# Mutating a minibinder against a bacterial N-acetyltransferase

Our target is a bacterial N-acetyltransferase, with this sequence: MTTTEVQIVEGVDREYVDNALRITYDAFAKKFHIGFRNGDDFIRLFRDSVDPKNCLFATVDGDLWGVLAFKTAGHEFYQLSLKTPFAKFSPFRACLMLFNLILLDIEDAVAADEFHIDVLAVVPSSRGMGIGTALMLQAEEKAESTGKRKMSLGVIAENEGAIRLYERLDYKTTRTWRGFFVRLATRSAEVRRMEKPIGGDAS

We start from this 75-residue minibinder: MSKSVEIFALIKKVFKVVFEIVDENNPKAFPKYLKIFFAIVMYFKNGGDDVELLEELLESVKEERDRLRRRRRRR

This is the structural model for those sequences.
Amino acid sequence: MTTTEVQIVEGVDREYVDNALRITYDAFAKKFHIGFRNGDDFIRLFRDSVDPKNCLFATVDGDLWGVLAFKTAGHEFYQLSLKTPFAKFSPFRACLMLFNLILLDIEDAVAADEFHIDVLAVVPSSRGMGIGTALMLQAEEKAESTGKRKMSLGVIAENEGAIRLYERLDYKTTRTWRGFFVRLATRSAEVRRMEKPIGGDAS
Amino acid sequence: MSKSVEIFALIKKVFKVVFEIVDENNPKAFPKYLKIFFAIVMYFKNGGDDVELLEELLESVKEERDRLRRRRRRR
């Protein structure tokens, strides 16, 4: 009998990396539209560049149902070598993929006291089970335990469901990005930065 | 961090600033910068190793961005 109990697992090995990349691509395919043809391309590009220690995995009976990837100053959830796309794809596609990734680098550099959520993605069939909330709360606990004073994330304005989740968790919009490159990168007119203070100051 | 990871990180920093300049001043220049991006990537893919060039370019584009922003504020 399948249990519905969700376990949030900190990444320590690579067991969930491919499935996490699949869930991520399925959630954000509109952003990976230059050079990428499908989720297999996305997984092939990133599987060797992801650091699972920068991930939280939501599992049910050992099956992955959601992922949160985070970054802190100097620690990204992936480090992509310039050589990787050329080793795996034609030179033209490799250049396009790299360009797509640069377009997506919209937000400010992560501050020393900041815990930045780079990816929050859950399987569609798990909606209403609170998996996104569980991942966010665990990320906040991890950020506090490592001395961070601020949570941050970016979200396109059209993602009303994610924005409602973040607002319920007391995140507030602090900045927006608009313009030609935002539209090209995200197929959206606007990206919002949302922030939440954590640790000490909330008391 | 491998040199190739460092190179891509620097390219990202350079083009983040370039995109700010283009978006704020001349969005129609985008195709020109796509060509420049491909040239830089191909240089390093083909064995180029002048990381200092990227660092100098980063400082140059930051200085240009700041100069253009100051010019707009004087109005």
């Amino acid at each position: 009998m399948t249990t519905t109990e969700v376990q949030i697992v900190e990444g320590v090995d690579r067991e969930y990396v491919d499935n996490a990349l699949r869930i991520t691509y399925d959630a954000f395919a509109k952003k990976f539209h230059i050079g990428f043809r499908n989720g297999d391309d996305f997984i092939r590009l990133f599987r060797d560049s992801v650091d699972p220690k920068n991930c939280l995995f939501a599992t049910v009976d050992g099956d992955l149902w959601g992922v949160l990837a985070f970054k802190t100053a100097g620690h990204e959830f992936y480090q992509l070598s310039l050589k990787t796309p050329f080793a795996k794809f034609s030179p033209f596609r490799a250049c396009l993929m790299l360009f797509n990734l640069i377009l997506l680098d919209i937000e400010d550099a992560v501050a020393a006291d900041e815990f930045h959520i780079d990816v929050l993605a859950v399987v569609p069939s798990s909606r209403g089970m609170g998996i996104g909330t569980a991942l966010m709360l665990q990320a906040e606990e991890k950020a506090e335990s490592t001395g961070k004073r601020k949570m941050s994330l970016g979200v396109i304005a059209e993602n009303e469901g994610a924005i409602r989740l973040y607002e319920r968790l007391d995140y507030k919009t602090t900045r927006t990005w608009r313009g030609f490159f935002v539209r090209l990168a995200t197929r959206s007119a606007e990206v919002r930065r949302m922030e939440k203070p954590i640790g000490g100051d909330a008391s | 961090m491998s040199k190739s990871v460092e190179i891509f990180a620097l390219i990202k920093k350079v083009f983040k600033v370039v995109f700010e300049i283009v978006d704020e001043n001349n969005p129609k220049a985008f195709p020109k910068y796509l060509k420049i991006f491909f040239a830089i990537v191909m240089y390093f893919k083909n064995g180029g190793d002048d990381v200092e060039l990227l660092e100098e370019l980063l400082e140059s584009v930051k200085e240009e961005r700041d100069r253009l922003r100051r010019r707009r504020r004087r109005r």

Every structure and outcome here is a computer prediction, and none is a laboratory measurement.

1. We begin with F8P and M42F in the binder. F8, in helix 1, packs against the target's L80, L82, L98, L101 and I102, and M42, in helix 2, against its F86. The predicted effect is much weaker binding than for the incumbent, our best design so far. No reliable complex emerges. Proline removes a well-connected ring and tends to disrupt helices, although M42F may share the blame.

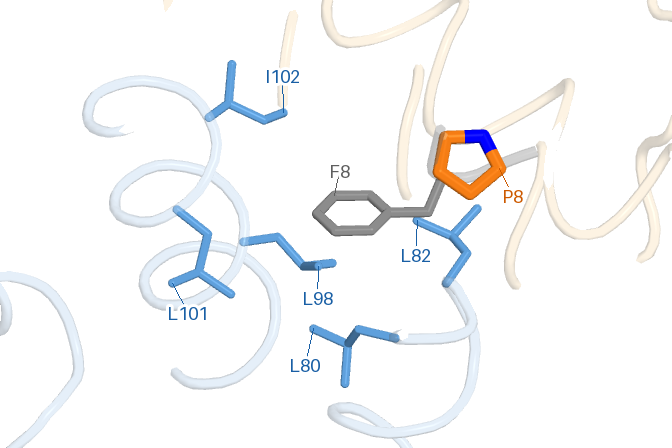
F8P beside the target's L80, L82, L98, L101 and I102, with the old side chain gray, the new one orange and target residues blue. Throughout, dashed lines are the polar contacts of just the one model drawn; the discussion ignores those that don't recur across predictions.

2. Next comes I7A, where the helix 1 isoleucine only grazes the target's L82. This mutant is predicted to engage the target about as tightly as the incumbent, which stays. Alanine grazes L82 too, so the larger side chain probably adds little. Elsewhere, the binder's S4 loses hydrogen bonds while its K12 and F15 gain contacts.

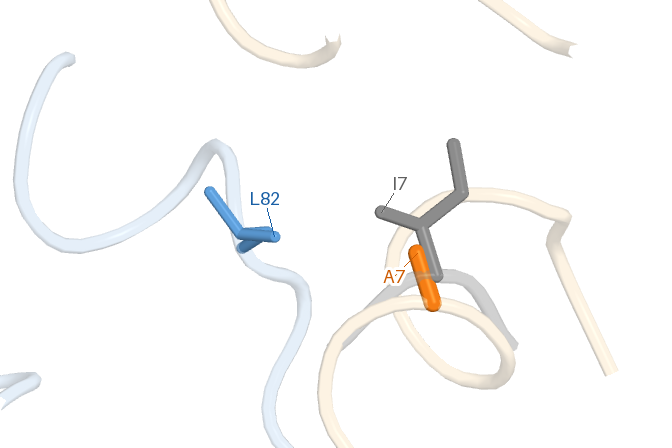
I7A beside the target's L82.

3. Now we pair K16Y with F30L. K16, in helix 1, hydrogen-bonds to the target's backbone at D105, I106 and E107; F30, in helix 2, rests on its F99, F180, F181 and L184. As modelled, these mutations leave the binder holding far less tightly. Tyrosine lies against D105 and I106 without those bonds, and leucine merely brushes L184. Either loss, polar or aromatic, could explain the drop.

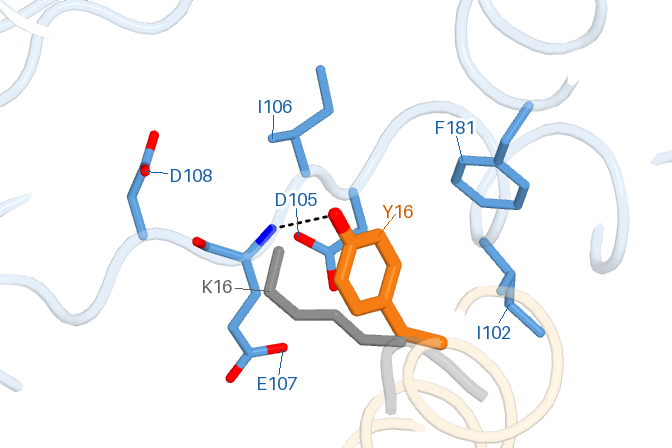
K16Y with the target's D105, I106, E107 and D108.

4. Consider F37M with F44Q, both in helix 2. F37 sits on the target's L98, F99 and I102, while F44 just reaches its L82. The predicted interface is far worse than the incumbent's. The binder has no dependable placement, so we cannot read new contacts. Losing two rings plausibly weakens the hydrophobic face, but we cannot separate their effects.

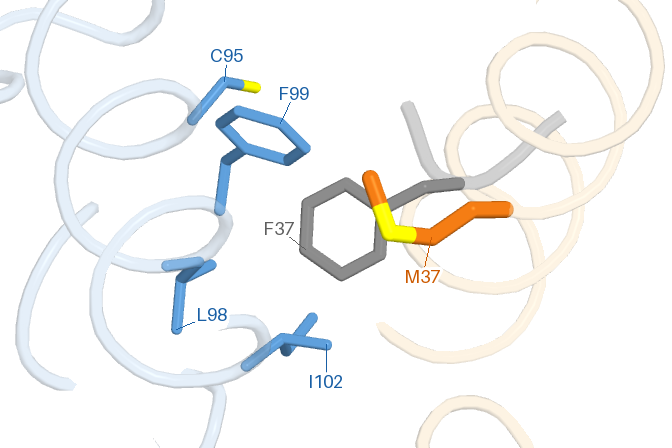
F37M with the target's C95, L98, F99 and I102.

5. Here we have V5S and K45M. V5, early in helix 1, packs on the target's Q79 and S81, and K45, in helix 2, on its F86. Compared with the incumbent, the pair is predicted to reduce affinity sharply. Serine only skims that target loop, and the binder's F8 loses the target's L80, although methionine reaches L82, K83 and F86. Valine may help seat the helix, but its mutation is not tested alone.

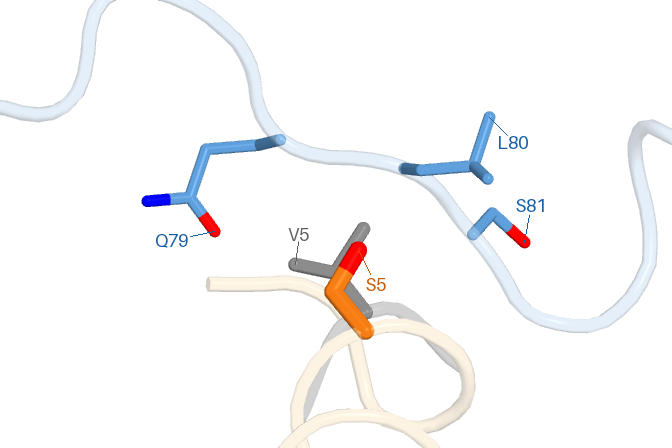
V5S beside the target's Q79, L80 and S81.

6. We turn to V22H, at a helix 1 valine that touches the target's F181. The expected effect is that binding gets weaker. Histidine keeps that contact, and the binder's Y33 and D23 even gain interactions with F181, so the contacts do not explain the loss. Perhaps a small nonpolar side chain suits this spot better than a polar ring.

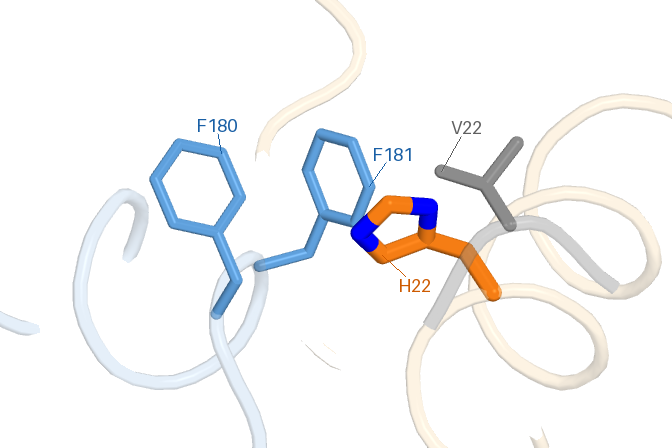
V22H beside the target's F180 and F181.

7. This mutant combines F8K and F44Q. F8 lies among the target's L80, L82, L98, L101 and I102, with F44 at the edge of L82. The mutant is expected to engage the target far less tightly than the incumbent. No convincing complex forms. Burying a charge among those side chains should be costly, though F44Q also appeared in mutant 4 and may contribute.

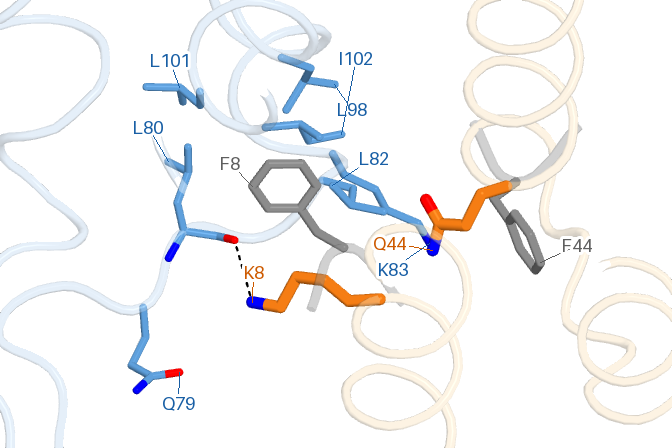
F8K and F44Q with the target's L80, L82, L98, L101 and I102.

8. Now take D23E. This helix 1 aspartate contacts the target's G179 and F181 and hydrogen-bonds to the backbone of F180. The mutation is predicted to leave the binder holding more tightly, and this mutant becomes the incumbent. Glutamate keeps those interactions, adds packing on F180 and bonds to the backbone of F181 too. One extra methylene seems to bring the carboxylate within reach of both backbone amides.

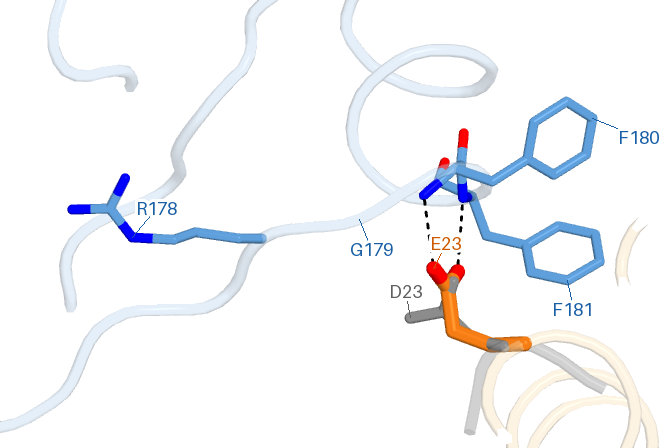
D23E with the target's R178, G179, F180 and F181.

9. Next are S4N and F8R, both in helix 1. S4 touches the target's S81 and K83 and shares a backbone hydrogen bond with L82; F8 contacts its L80, L82, L98 and I102. The modelled interface is much poorer than the incumbent's. The binder's position becomes uncertain. Like proline and lysine, arginine probably cannot replace the ring in this hydrophobic patch, although each came with a second mutation.

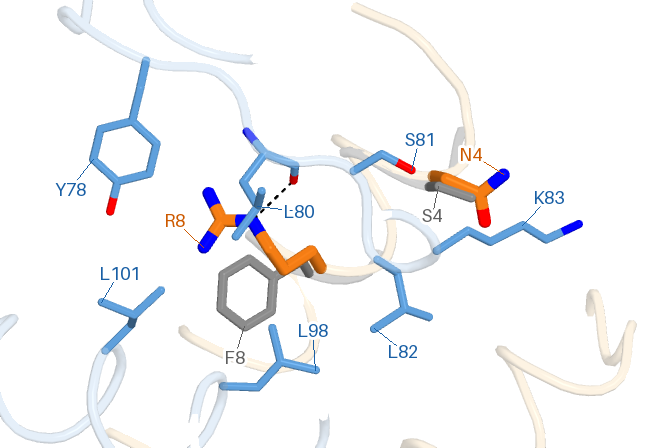
F8R and S4N with the target's L80, S81, L82, K83 and L98.

10. We now pair S4G with I36L. S4 lies against the target's S81 to K83, while I36, in helix 2, makes no lasting contact. Together they are predicted to enhance affinity, and both carry forward. Glycine keeps only the backbone bond to L82, and leucine stays off the target, so no new contact explains the gain. Glycine might ease the backbone's approach, or leucine might steady its helix.

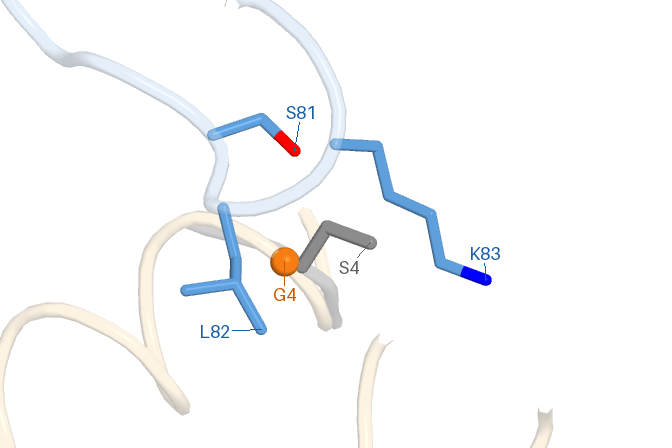
S4G beside the target's S81, L82 and K83.

11. With E23N, we change the glutamate that packs on the target's G179 to F181 and bonds to the backbone of F180 and F181. The predicted effect is weaker binding. Asparagine retains only the F180 bond and the F181 packing. It is short, like the original aspartate, which supports the idea that reach matters; the lost charge may matter too.

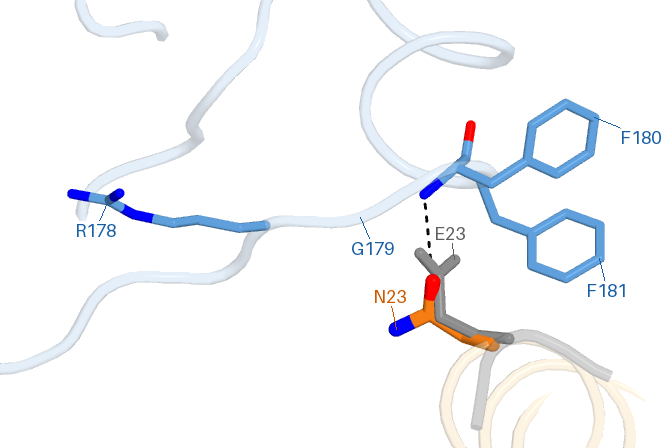
E23N with the target's R178, G179, F180 and F181.

12. Consider V14I with K45A. V14, in helix 1, has no regular target contact, and K45 leans on the target's F86. This binder is expected to engage the target about as tightly as the incumbent, so neither mutation is kept. Isoleucine stays clear, alanine still touches F86, and the binder's M42 picks up the target's C95. The lysine's charge appears dispensable.

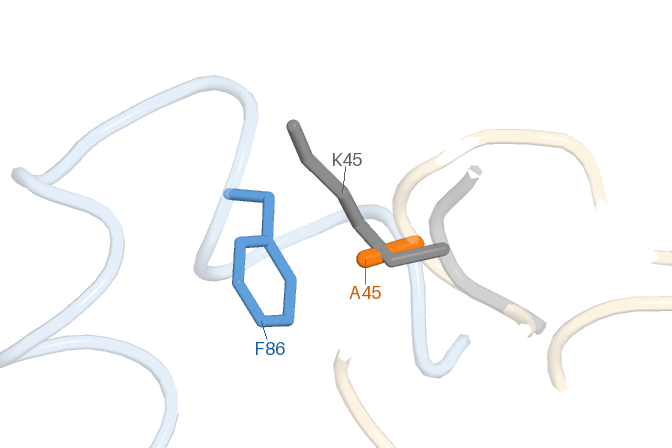
K45A beside the target's F86.

13. We revisit I7A on the present incumbent, where isoleucine still scarcely meets the target's L82. As modelled, it leaves binding about as tight, and the incumbent stays. Alanine makes the same glancing contact. The binder's I11, F15 and K45 gain contacts while V41 and M42 lose some, which suggests resettling without net benefit.

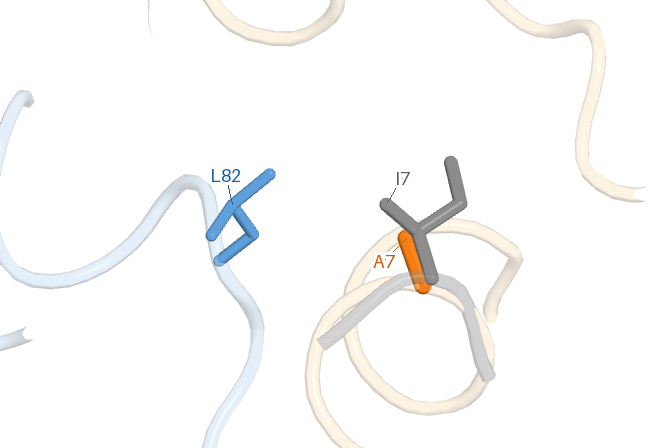
I7A next to the target's L82.

14. Now come F37Y and F44Y. F37 packs on the target's L98, F99 and I102, and F44 now rests on its L82. The predicted interface roughly equals the incumbent's, so we keep neither. Both rings hold their contacts, and Y37 adds hydrogen bonds to the target's backbone at C95 and F99. Losses may offset these: the binder's E23 gives up its bond to F181, and V41 and M42 each lose a contact.

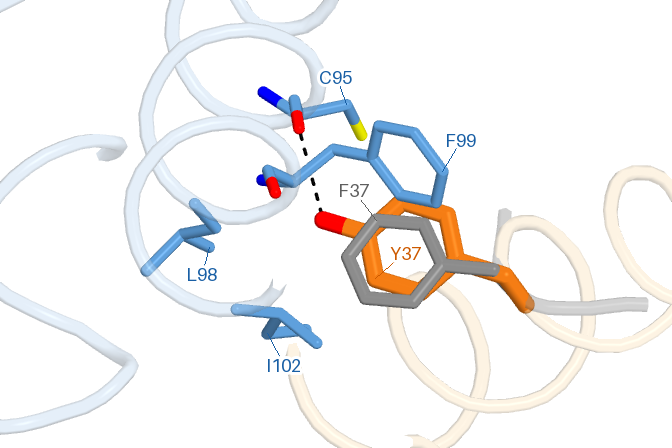
F37Y with the target's C95, L98, F99 and I102.

15. This mutant carries V5Y and E23M. V5 meets the target's Q79 and S81, and E23 grips its G179 to F181. The pair is predicted to reduce affinity greatly. No trustworthy arrangement is found. Methionine cannot reproduce the carboxylate's hydrogen bonds, and tyrosine may crowd the valine's site, so both ends of helix 1 could suffer.

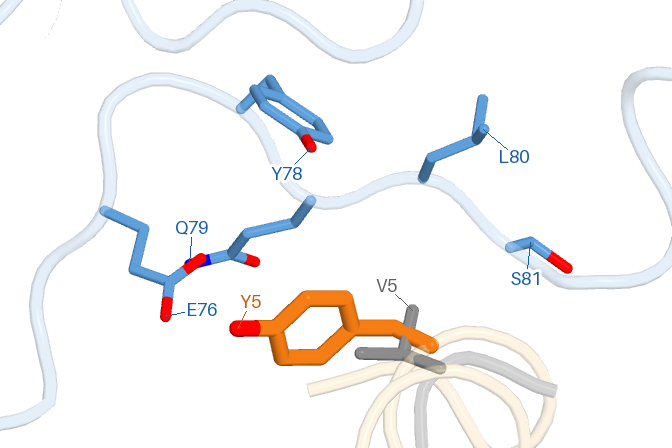
V5Y with the target's Y78, Q79, L80 and S81.

16. Next we take K16A with L34R. K16 bonds to the target's backbone at I106 and E107, and L34, in helix 2, packs on its F99. The computed effect is much weaker binding. Alanine hardly reaches the target's D105, while arginine still touches F99 but brings charge to a hydrophobic surface. As in mutant 3, losing the lysine's bonds is a plausible cause, though not an isolated one.

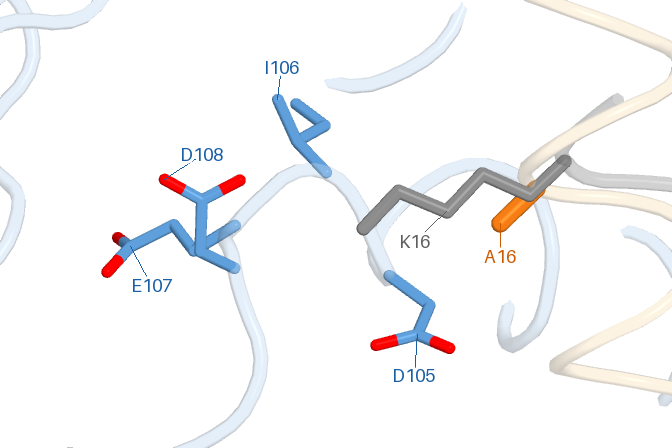
K16A with the target's D105, I106, E107 and D108.

17. Here P27L accompanies F37Y. P27, in the loop between the binder's helices, has no stable target contact; F37 lies on the target's L98, F99 and I102. This mutant is predicted to engage the target more tightly than the incumbent, and replaces it. Leucine packs on the target's F180, and tyrosine again bonds to the C95 and F99 backbone, though it loses L98. The binder's V41 and M42 each shed a contact. Since F37Y brought no gain alongside F44Y, the new loop contact is an appealing explanation, but neither mutation is tested alone.

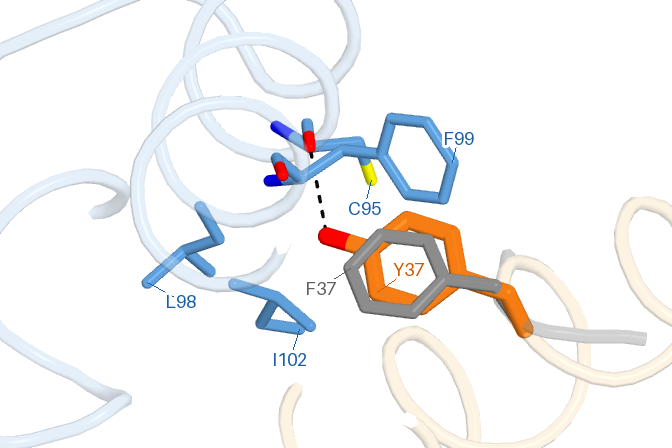
F37Y among the target's C95, L98, F99 and I102.

That mutant is our best overall, carrying S4G, D23E, P27L, I36L and F37Y. Its interface is confidently modelled, and its predicted binding is far better than the starting design's.

Its sequence is: MSKGVEIFALIKKVFKVVFEIVEENNLKAFPKYLKLYFAIVMYFKNGGDDVELLEELLESVKEERDRLRRRRRRR

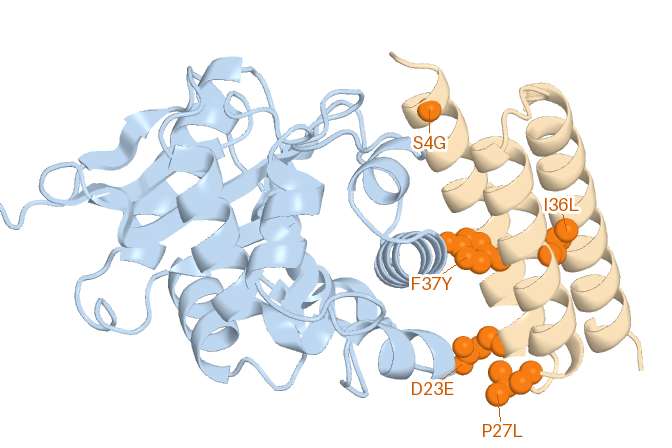
The whole final complex, with the target pale blue, the binder pale orange and side chains that differ from the start as orange spheres.

So what does this target want? The predictions favor a broad hydrophobic face. The binder's F8 sits among the target's L80, L82, L98 and I102, while binder residues F19, F30, L34 and Y37 gather around its F99. Small nonpolar side chains seem to suit binder positions 5 and 22, and leucine at 27 extends the face to the target's F180.

They also favor hydrogen bonds to the target's backbone: from lysine at binder position 16 to I106 and E107, from glutamate at 23 to F180 and F181, and from the main chain at 4 to L82. Glutamate's reach is the one gain we can assign to a single mutation. Positions 7 and 45 appear to tolerate alanine, and 37 and 44 accept tyrosine.

The predictions argue against histidine at 22 and a shorter side chain at 23. More tentatively, because the evidence comes from paired mutations, they discourage proline or charge at 8, charge at 34, replacing V5 or K16, and giving up the rings at 30, 37 and 44.